# Designing an antibody Fv against ribosomal protein uL23

The target is large ribosomal subunit protein uL23.

Target sequence: MSWDVIKHPHVTEKAMNDMDFQNKLQFAVDDRASKGEVADAVEEQYDVTVEQVNTQNTMDGEKKAVVRLSEDDDAQEVASRIGVF

Starting Fv, with each chain numbered sequentially: VH: QVQLVQSGAEVKKPGSSVKVSCKASGYTFTNYNTSWVRQAPGQGLEYLGIIDPKYDVTNYNEKFKGRVTITADKSTSTAYMELSSLRSEDTAVYYCARWDPYKKDSDDAFDVWGQGTMVTVSS VL: DVVMTQSPLSLPVTLGQPASISCRSSQSLLVRTGINLLYWFQQRPGQSPRRLIYKGSNRASGVPDRFSGSGSGTDFTLKISRVEAEDVGVYYCMQTLQQPWTFGQGTKLEIK

Here is the predicted structure of the unmutated complex.
């Protein structure tokens, strides 16, 4: 169980472009989390199917995850549910 | 017995600030976002902003940016809205309402509302 | 901002007759998966708003089946099949596609 895998959504301008045009959401995640653990946490928490995860370490010691949703899910709909985008 | 209970009515002078509270009960506070909406007398509804207390992330209506601050206290399951530099047109009933951001199958838009807090701004 | 436009703004209705309220958005609220990010609320006199319809056409829990939502994209309709005395109040549509979330102006329903 990975309660702490997702730390928070990213709400930057780039995150919004990914959401609007590429069906992607961005999160800050625990730096120990694997791509598979990120995918599982996102699927469980937001009730979606994840197609792909890319990760990048940041200088703060955080890991940024870019999560692409399946064609059966819409990142704009998920962002609307989250409400802070 | 899910409910949101807001603080009492306030009378304020122009230029001052008001802070309205919204206490949640009957549910896990951090599983929901809390939003603020106001209604001037005889007028429609106007969205102010939202807070996700789990991640402490906010979004504000640009119209109110710089004057509105939304916060949450997880230990007391309470959200707050503070509006500064009050003007007479800020006279309104202020509502909090909750929103489930996480489950696609749940009712997610303003399913529970607070009772409203009348804020009167008069000189 | 997405502009939400309701009509009519005032709706006198004979008890027991149908009522229909229109809501139009300045841009489509339909996402790729076929969901419309459009909501309807009722506000009875002196009360907090109450959600009636979520995501275009889904009736919220506890809402009588005489209320229905329809439409897609930019044009939406709230219908009440047989108006009852308790339906008096103001009805609002709202979009959640894009921040800031915005409401229509409201439609005041009255029994004539």
């Amino acid at each position: 169980m990975s309660w702490d895998v997702i730390k928070h959504p990213h709400v930057t301008e780039k995150a919004m472009n990914d959401m609007d045009f590429q069906n992607k959401l961005q999160f800050a995640v625990d730096d120990r989390a694997s791509k598979g653990e990120v995918a599982d946490a996102v699927e469980e928490q937001y009730d979606v199917t994840v197609e792909q995860v890319n990760t990048q370490n940041t200088m703060d010691g955080e890991k940024k995850a870019v999560v692409r949703l399946s064609e059966d899910d819409d990142a704009q709909e998920v962002a609307s549910r989250i409400g802070v985008f | 017995q899910v409910q949101l209970v807001q603080s009492g009515a306030e009378v304020k002078k122009p230029g001052s600030s008001v802070k309205v509270s919204c206490k949640a009960s009957g549910y896990t506070f951090t599983n929901y976002n809390t939003s603020w909406v106001r209604q001037a007398p005889g007028q429609g509804l106007e969205y102010l902003g939202i807070i996700d207390p789990k991640y402490d992330v906010t979004n504000y209506n640009e119209k109110f940016k710089g004057r509105v601050t939304i916060t949450a206290d997880k230990s007391t399951s309470t959200a707050y809205m503070e509006l500064s530099s009050l003007r007479s047109e800020d006279t309104a009933v202020y509502y909090c309402a909750r929103w489930d951001p996480y489950k696609k199958d749940s009712d997610d838009a303003f399913d529970v509302w607070g009772q409203g807090t009348m804020v009167t701004v008069s000189s | 901002d997405v502009v939400m436009t309701q009509s009519p703004l005032s709706l006198p209705v004979t008890l027991g007759q149908p009522a229909s309220i229109s809501c139009r958005s300045s841009q489509s609220l339909l996402v790729r998966t076929g969901i419309n990010l459009l909501y309807w609320f009722q506000q009875r006199p002196g009360q907090s708003p109450r959600r009636l319809i979520y995501k275009g056409s889904n009736r919220a829990s506890g809402v009588p089946d005489r209320f229905s939502g329809s439409g897609s994209g930019t044009d939406f309709t709230l219908k009440i099949s047989r108006v009852e005395a308790e339906d008096v109040g103001v009805y609002y549509c709202m979009q959640t596609l894009q921040q800031p979330w915005t409401f229509g102006q409201g439609t005041k329903l009255e029994i004539k």

All structures and binding outcomes here are computational estimates, and none has been measured.

1. What happens with heavy-chain D52M + light-chain R32N + light-chain T96Q? Prediction: binding is essentially unchanged, so the starting design stays. In CDR-H2, M52 gains contact with target I82. In CDR-L1, N32 keeps the backbone hydrogen bond to target D74 but loses arginine's salt bridge to it and hydrogen bond to target N23. In CDR-L3, Q96 still bonds to target S80. Gains and losses may cancel.

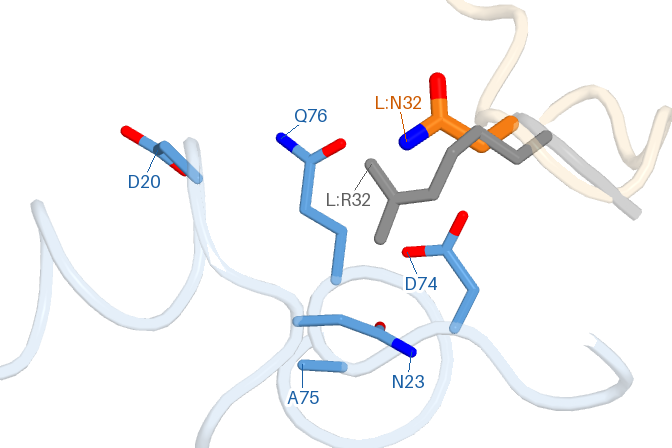
Light-chain R32N near target N23 and D74, with the old side chain gray, the new one orange and target residues blue. In every panel, a dashed line is a polar contact in that particular model; the text counts only contacts that most of the models share.

2. Does heavy-chain K103R, in CDR-H3, make a difference? Prediction: the mutation is tolerated but brings no gain, and is not kept. Lysine and arginine both only graze target R81, so the swap preserves the charge and adds no interaction.

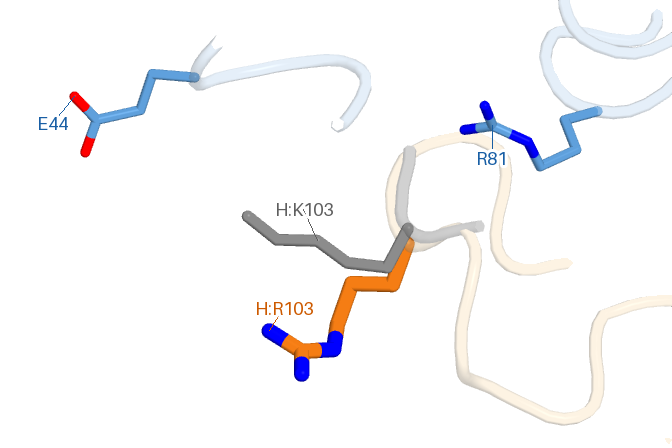
Heavy-chain K103R with target E44 and R81.

3. How does light-chain Q99N, in CDR-L3, fare? Prediction: the modelled interface is about as good as before, and Q99 stays. The shorter amide loses a hydrogen bond to the backbone of target G83. Heavy-chain N59 gains one to the backbone of target F85, which may compensate.

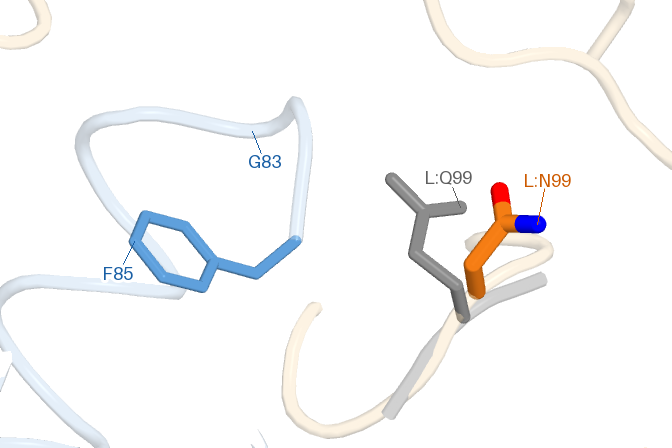
Light-chain Q99N with target G83 and F85.

4. What follows from heavy-chain D108N + heavy-chain A109P + light-chain R32S? Prediction: affinity is expected to hold steady, and none of the three is kept. In CDR-H3, N108 removes a negative charge near target E77 but loosens contact with target R81, while position 109 stays off the target. Light-chain S32 hydrogen-bonds to target D74 in place of the salt bridge. Relief of repulsion may be offset by lost attraction.

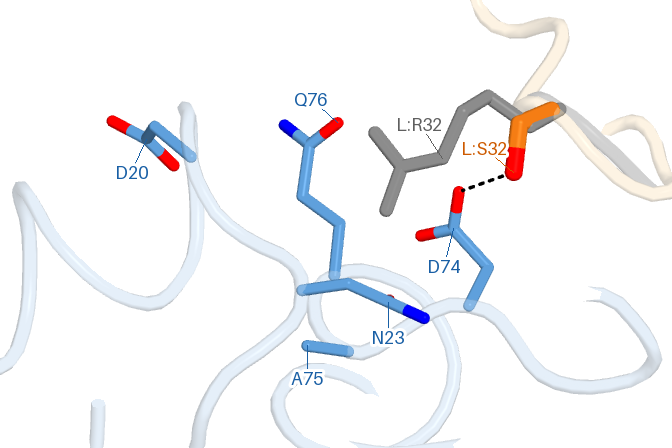
Light-chain R32S with target N23 and D74.

5. What about heavy-chain I50K + heavy-chain P101W + light-chain V31N? Prediction: the combination is severely damaging and is discarded. Originally, I50 in CDR-H2 rests on target G83, P101 in CDR-H3 on target I82, and V31 in CDR-L1 on target D74. The variant cannot be placed reliably on the target, so its contacts are unknown. Added charge, bulk or polarity could each disturb the fit, and no single mutation can be blamed.

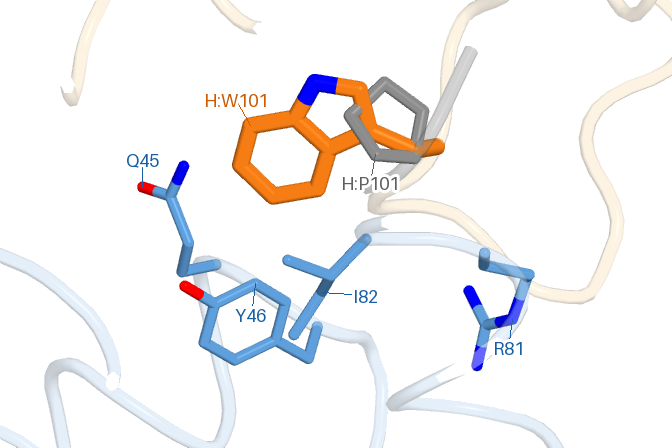
Heavy-chain P101W with target Q45, Y46, R81 and I82.

6. What comes of heavy-chain N33L + K54Y + Y102S? Prediction: the modelled interface improves, making this the best design so far. In CDR-H1, L33 trades a hydrogen bond to the backbone of target I82 for packing against target G83. In CDR-H2, where K54 only brushed target Q45, Y54 reaches target D4 and hydrogen-bonds to it. In CDR-H3, S102 gives up contact with target Q45 and Y46 but keeps its backbone bond to target R81, and neighbouring P101 gains one too. The credit belongs to the three mutations together.

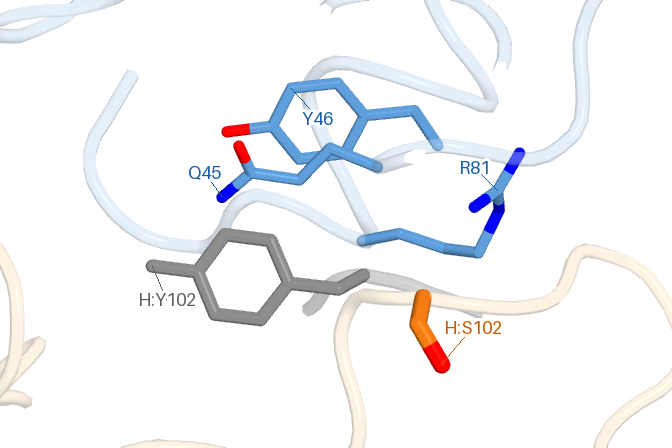
Heavy-chain Y102S with target Q45, Y46 and R81.

7. What does heavy-chain Y55F, which removes a hydroxyl from CDR-H2, do? Prediction: binding is improved, and the mutation is carried forward. Tyrosine lies against target I6 and K7 and hydrogen-bonds to target Q45. Phenylalanine loses that bond but extends its contact to target H8 and P9. This patch may prefer a wholly nonpolar side chain, which costs less to remove from water.

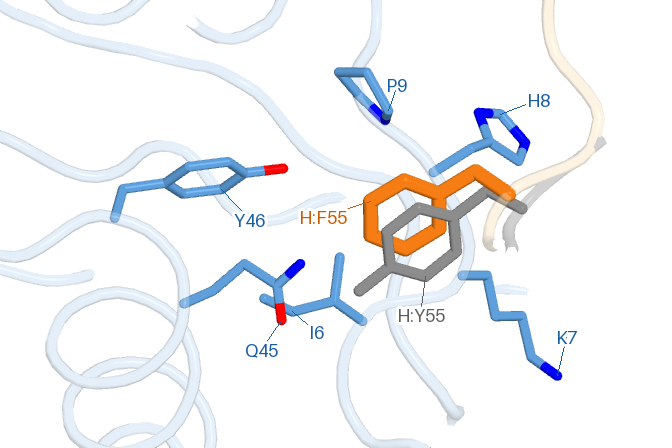
Heavy-chain Y55F with target I6, K7, H8, P9 and Q45.

8. How does the design respond to light-chain R32L? Prediction: binding is reduced, so R32 stays. Leucine keeps the backbone bond to target D74 but cannot replace arginine's hydrogen bonds to the backbone of target E71 and D73. Asparagine and serine were tolerated here, though alongside other mutations in the starting design, so polarity may matter more than arginine itself beside this acidic loop.

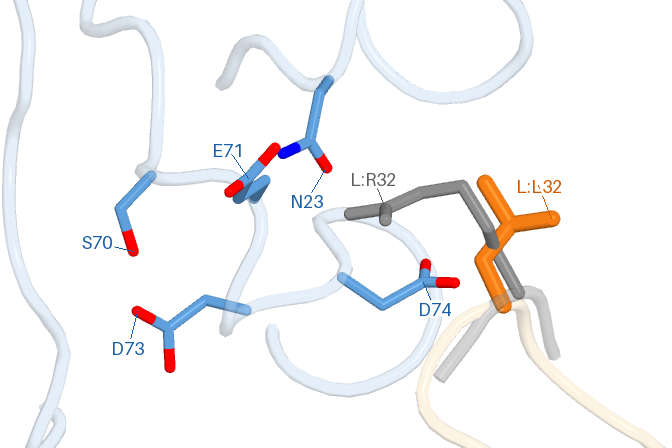
Light-chain R32L with target E71, D73 and D74.

9. What is the effect of light-chain V31Y, next door in CDR-L1? Prediction: the modelled interface deteriorates sharply, and the variant is dropped. Valine sits against target D74, whereas with tyrosine no dependable arrangement of the complex emerges. The ring may be too large for the site, but there are no contacts to confirm this.

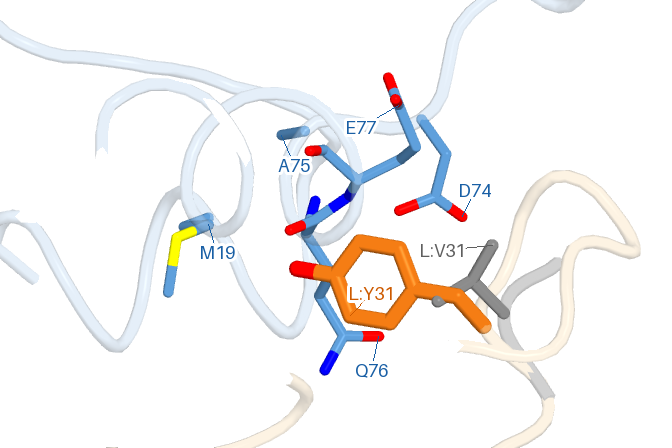
Light-chain V31Y laid onto the earlier design's pose, with target D74, Q76 and E77.

10. And light-chain V31N on its own? Prediction: this is expected to reduce affinity greatly, so V31 stays. Asparagine keeps contact with target D74 and even adds a hydrogen bond, while light-chain I35 loses contact with target E77. These changes hardly explain so large a loss. Taken with the tyrosine result, it suggests a need for a small nonpolar side chain.

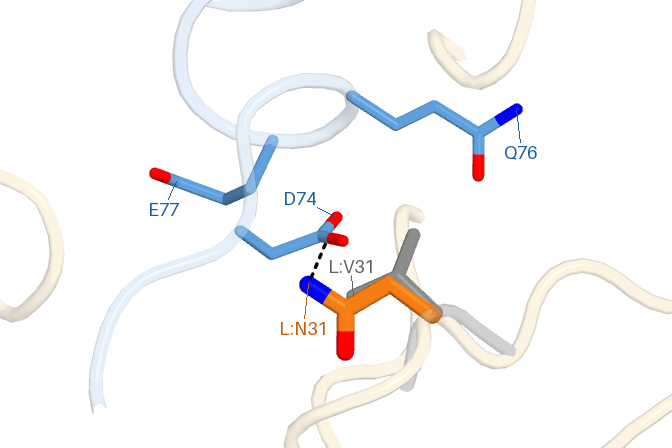
Light-chain V31N with target D74, Q76 and E77.

11. Where does light-chain Q99W lead? Prediction: binding is much reduced, and the mutation is rejected. Glutamine hydrogen-bonds to the backbone of target G83 and lies against target F85, but tryptophan only skims both. Since asparagine lost the same bond without penalty in the starting design, bulk is the likelier problem.

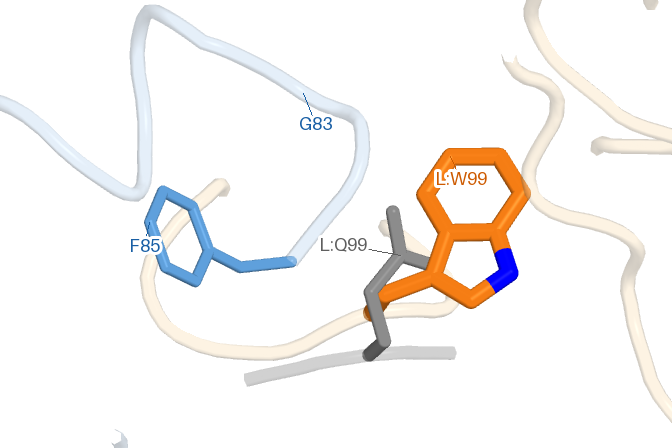
Light-chain Q99W with target G83 and F85.

12. How do heavy-chain T58V + heavy-chain W99E + light-chain Q99D perform together? Prediction: they are strongly damaging and are not kept. Heavy-chain E99, in CDR-H3, still touches target R81 but lacks tryptophan's hydrogen bond to its backbone. Light-chain D99 loses steady contact with target G83 and F85, while heavy-chain position 58 remains marginal. Carboxylates cannot donate hydrogen bonds to backbone carbonyls, which may contribute, though the individual effects are not separated.

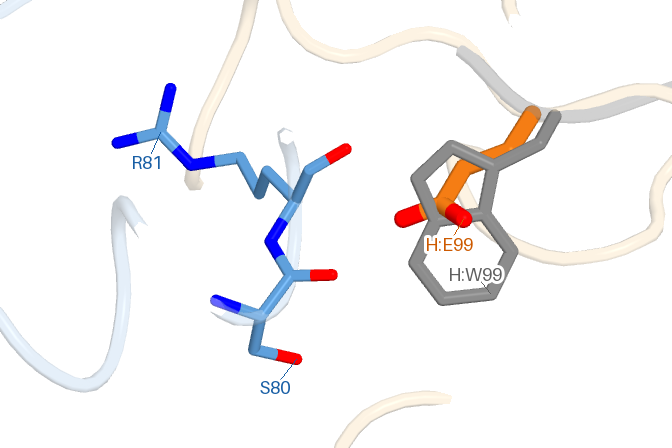
Heavy-chain W99E with target S80 and R81.

13. What if heavy-chain F55I replaces the ring with a branched side chain? Prediction: binding is about the same, and F55 stays. Close packing along target I6 to P9 gives way to glancing contacts, while light-chain R32 gains a salt bridge to target E71. That gain may compensate, or nonpolar character may matter more here than the ring.

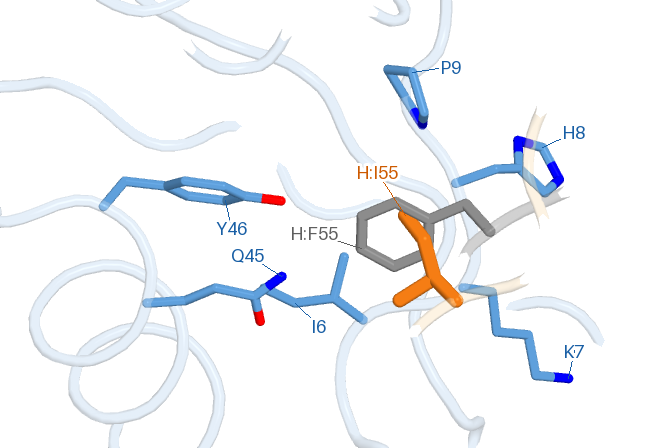
Heavy-chain F55I with target I6, K7, H8 and P9.

14. What does heavy-chain D52Y change in CDR-H2? Prediction: it is expected to enhance affinity, and it joins the best design so far. Aspartate has no stable target contact, whereas tyrosine hydrogen-bonds to target Y46 and rests against target I82. Methionine also reached I82 in an earlier combination without a net gain, so the ring or its hydroxyl may supply the advantage.

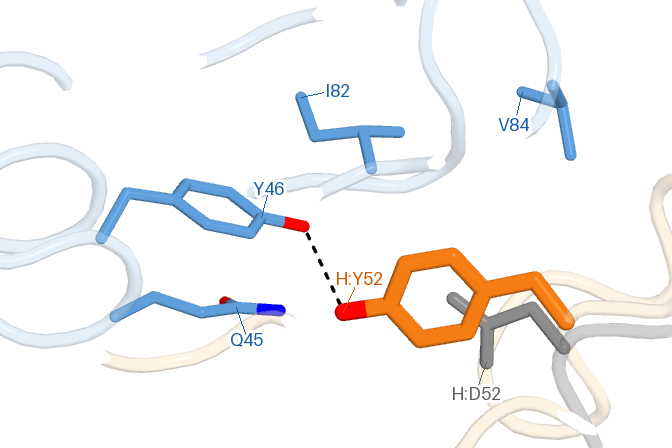
Heavy-chain D52Y with target Y46 and I82.

15. Does heavy-chain V57A, in the same loop, matter? Prediction: the mutation is tolerated without benefit, so V57 stays. Alanine still meets target V84, although heavy-chain N59 loses its hydrogen bond to that residue's backbone and heavy-chain Y54 gains packing against target D4. A smaller nonpolar group seems sufficient.

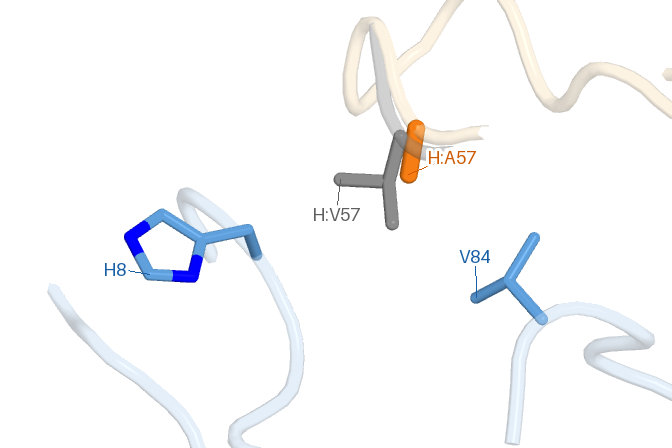
Heavy-chain V57A with target H8 and V84.

16. How does light-chain W101R, in CDR-L3, turn out? Prediction: the modelled interface holds level, and W101 is retained. Tryptophan's packing against target G83 is exchanged for a hydrogen bond from arginine to the backbone of target S80. The two interactions appear to be of similar worth.

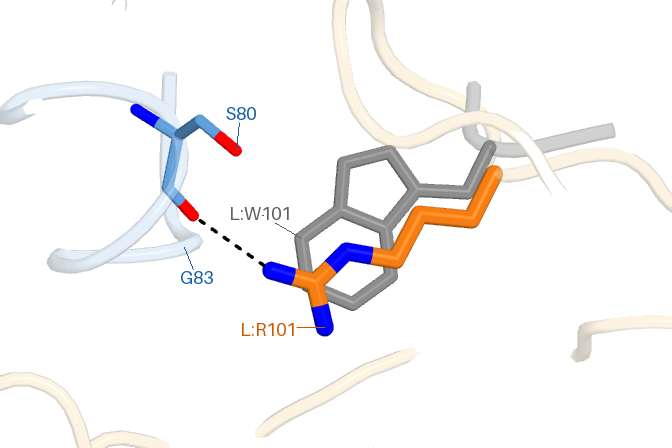
Light-chain W101R with target S80 and G83.

17. What does heavy-chain T58V do by itself? Prediction: binding is effectively unchanged, and the mutation is left out. This CDR-H2 threonine only grazes target V84, and valine makes no lasting contact. Heavy-chain N59 loses its bond to the V84 backbone at no evident cost. This points toward the two acidic mutations as the source of the damage in variant 12.

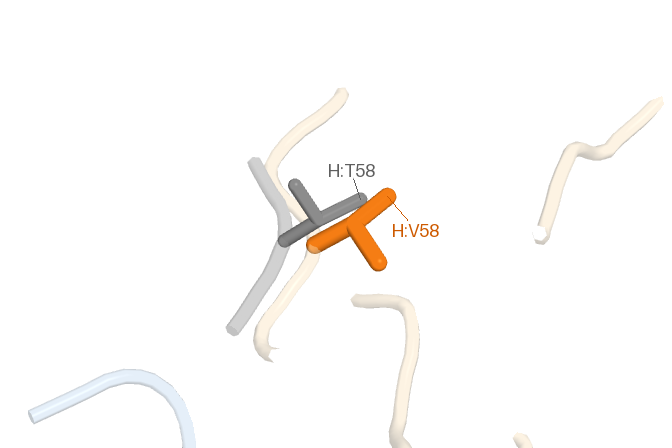
Heavy-chain T58V, with no target residue close enough to be drawn.

18. And heavy-chain T58F? Prediction: expected affinity is again about the same, so T58 stays. Even the large ring scarcely reaches target V84, and heavy-chain N59 again loses its hydrogen bond there. Position 58 seems too peripheral for its side chain to count for much.

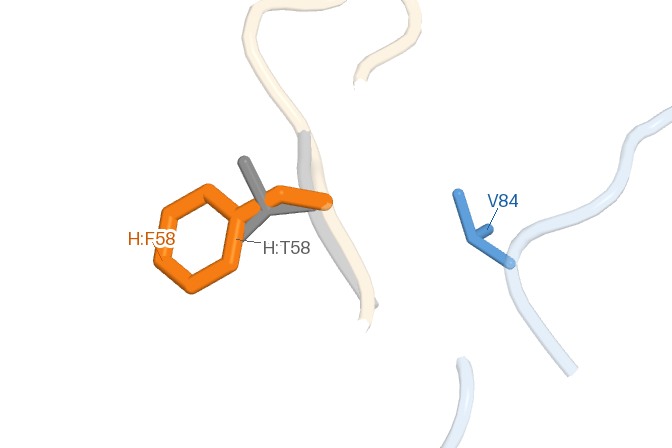
Heavy-chain T58F with target V84.

The best design overall is variant 14, which carries heavy-chain N33L + D52Y + K54Y + Y55F + Y102S and the original light chain. Its interface is modelled with confidence, and its predicted binding is far better than that of the starting design.

Final sequence: VH: QVQLVQSGAEVKKPGSSVKVSCKASGYTFTNYLTSWVRQAPGQGLEYLGIIYPYFDVTNYNEKFKGRVTITADKSTSTAYMELSSLRSEDTAVYYCARWDPSKKDSDDAFDVWGQGTMVTVSS VL: DVVMTQSPLSLPVTLGQPASISCRSSQSLLVRTGINLLYWFQQRPGQSPRRLIYKGSNRASGVPDRFSGSGSGTDFTLKISRVEAEDVGVYYCMQTLQQPWTFGQGTKLEIK

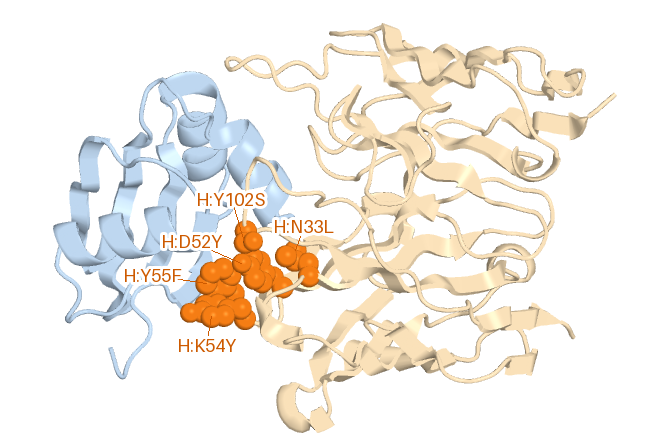
The whole final complex, with the target pale blue, the binder pale orange and the side chains that differ from the start as orange spheres.

Against this target, the predictions favor a binder that grips the target's C-terminal stretch, S80 to F85, through packing and hydrogen bonds to its backbone. Heavy-chain L33, W99 and P101 and light-chain T96 and Q99 do much of this. In heavy-chain CDR-H2, they favor tyrosine at 52 to bridge target Y46 and I82, and a nonpolar residue at 55 beside target I6 to P9. Heavy-chain Y54, which reaches target D4, is supported only together with L33 and S102.

Along the target's acidic stretch from E71 to E77, the predictions favor a small nonpolar valine at light-chain 31 and a polar residue, such as arginine, at light-chain 32. Heavy-chain K104 and light-chain K55 form salt bridges with target D73 and E77 respectively, though neither was varied. Heavy-chain positions 57, 58 and 103 and light-chain 101 accept the substitutions tried.

The changes to avoid, according to the predictions, are bulk or polarity at light-chain 31, leucine at light-chain 32, a large ring at light-chain 99, and acidic residues at position 99 of both chains together.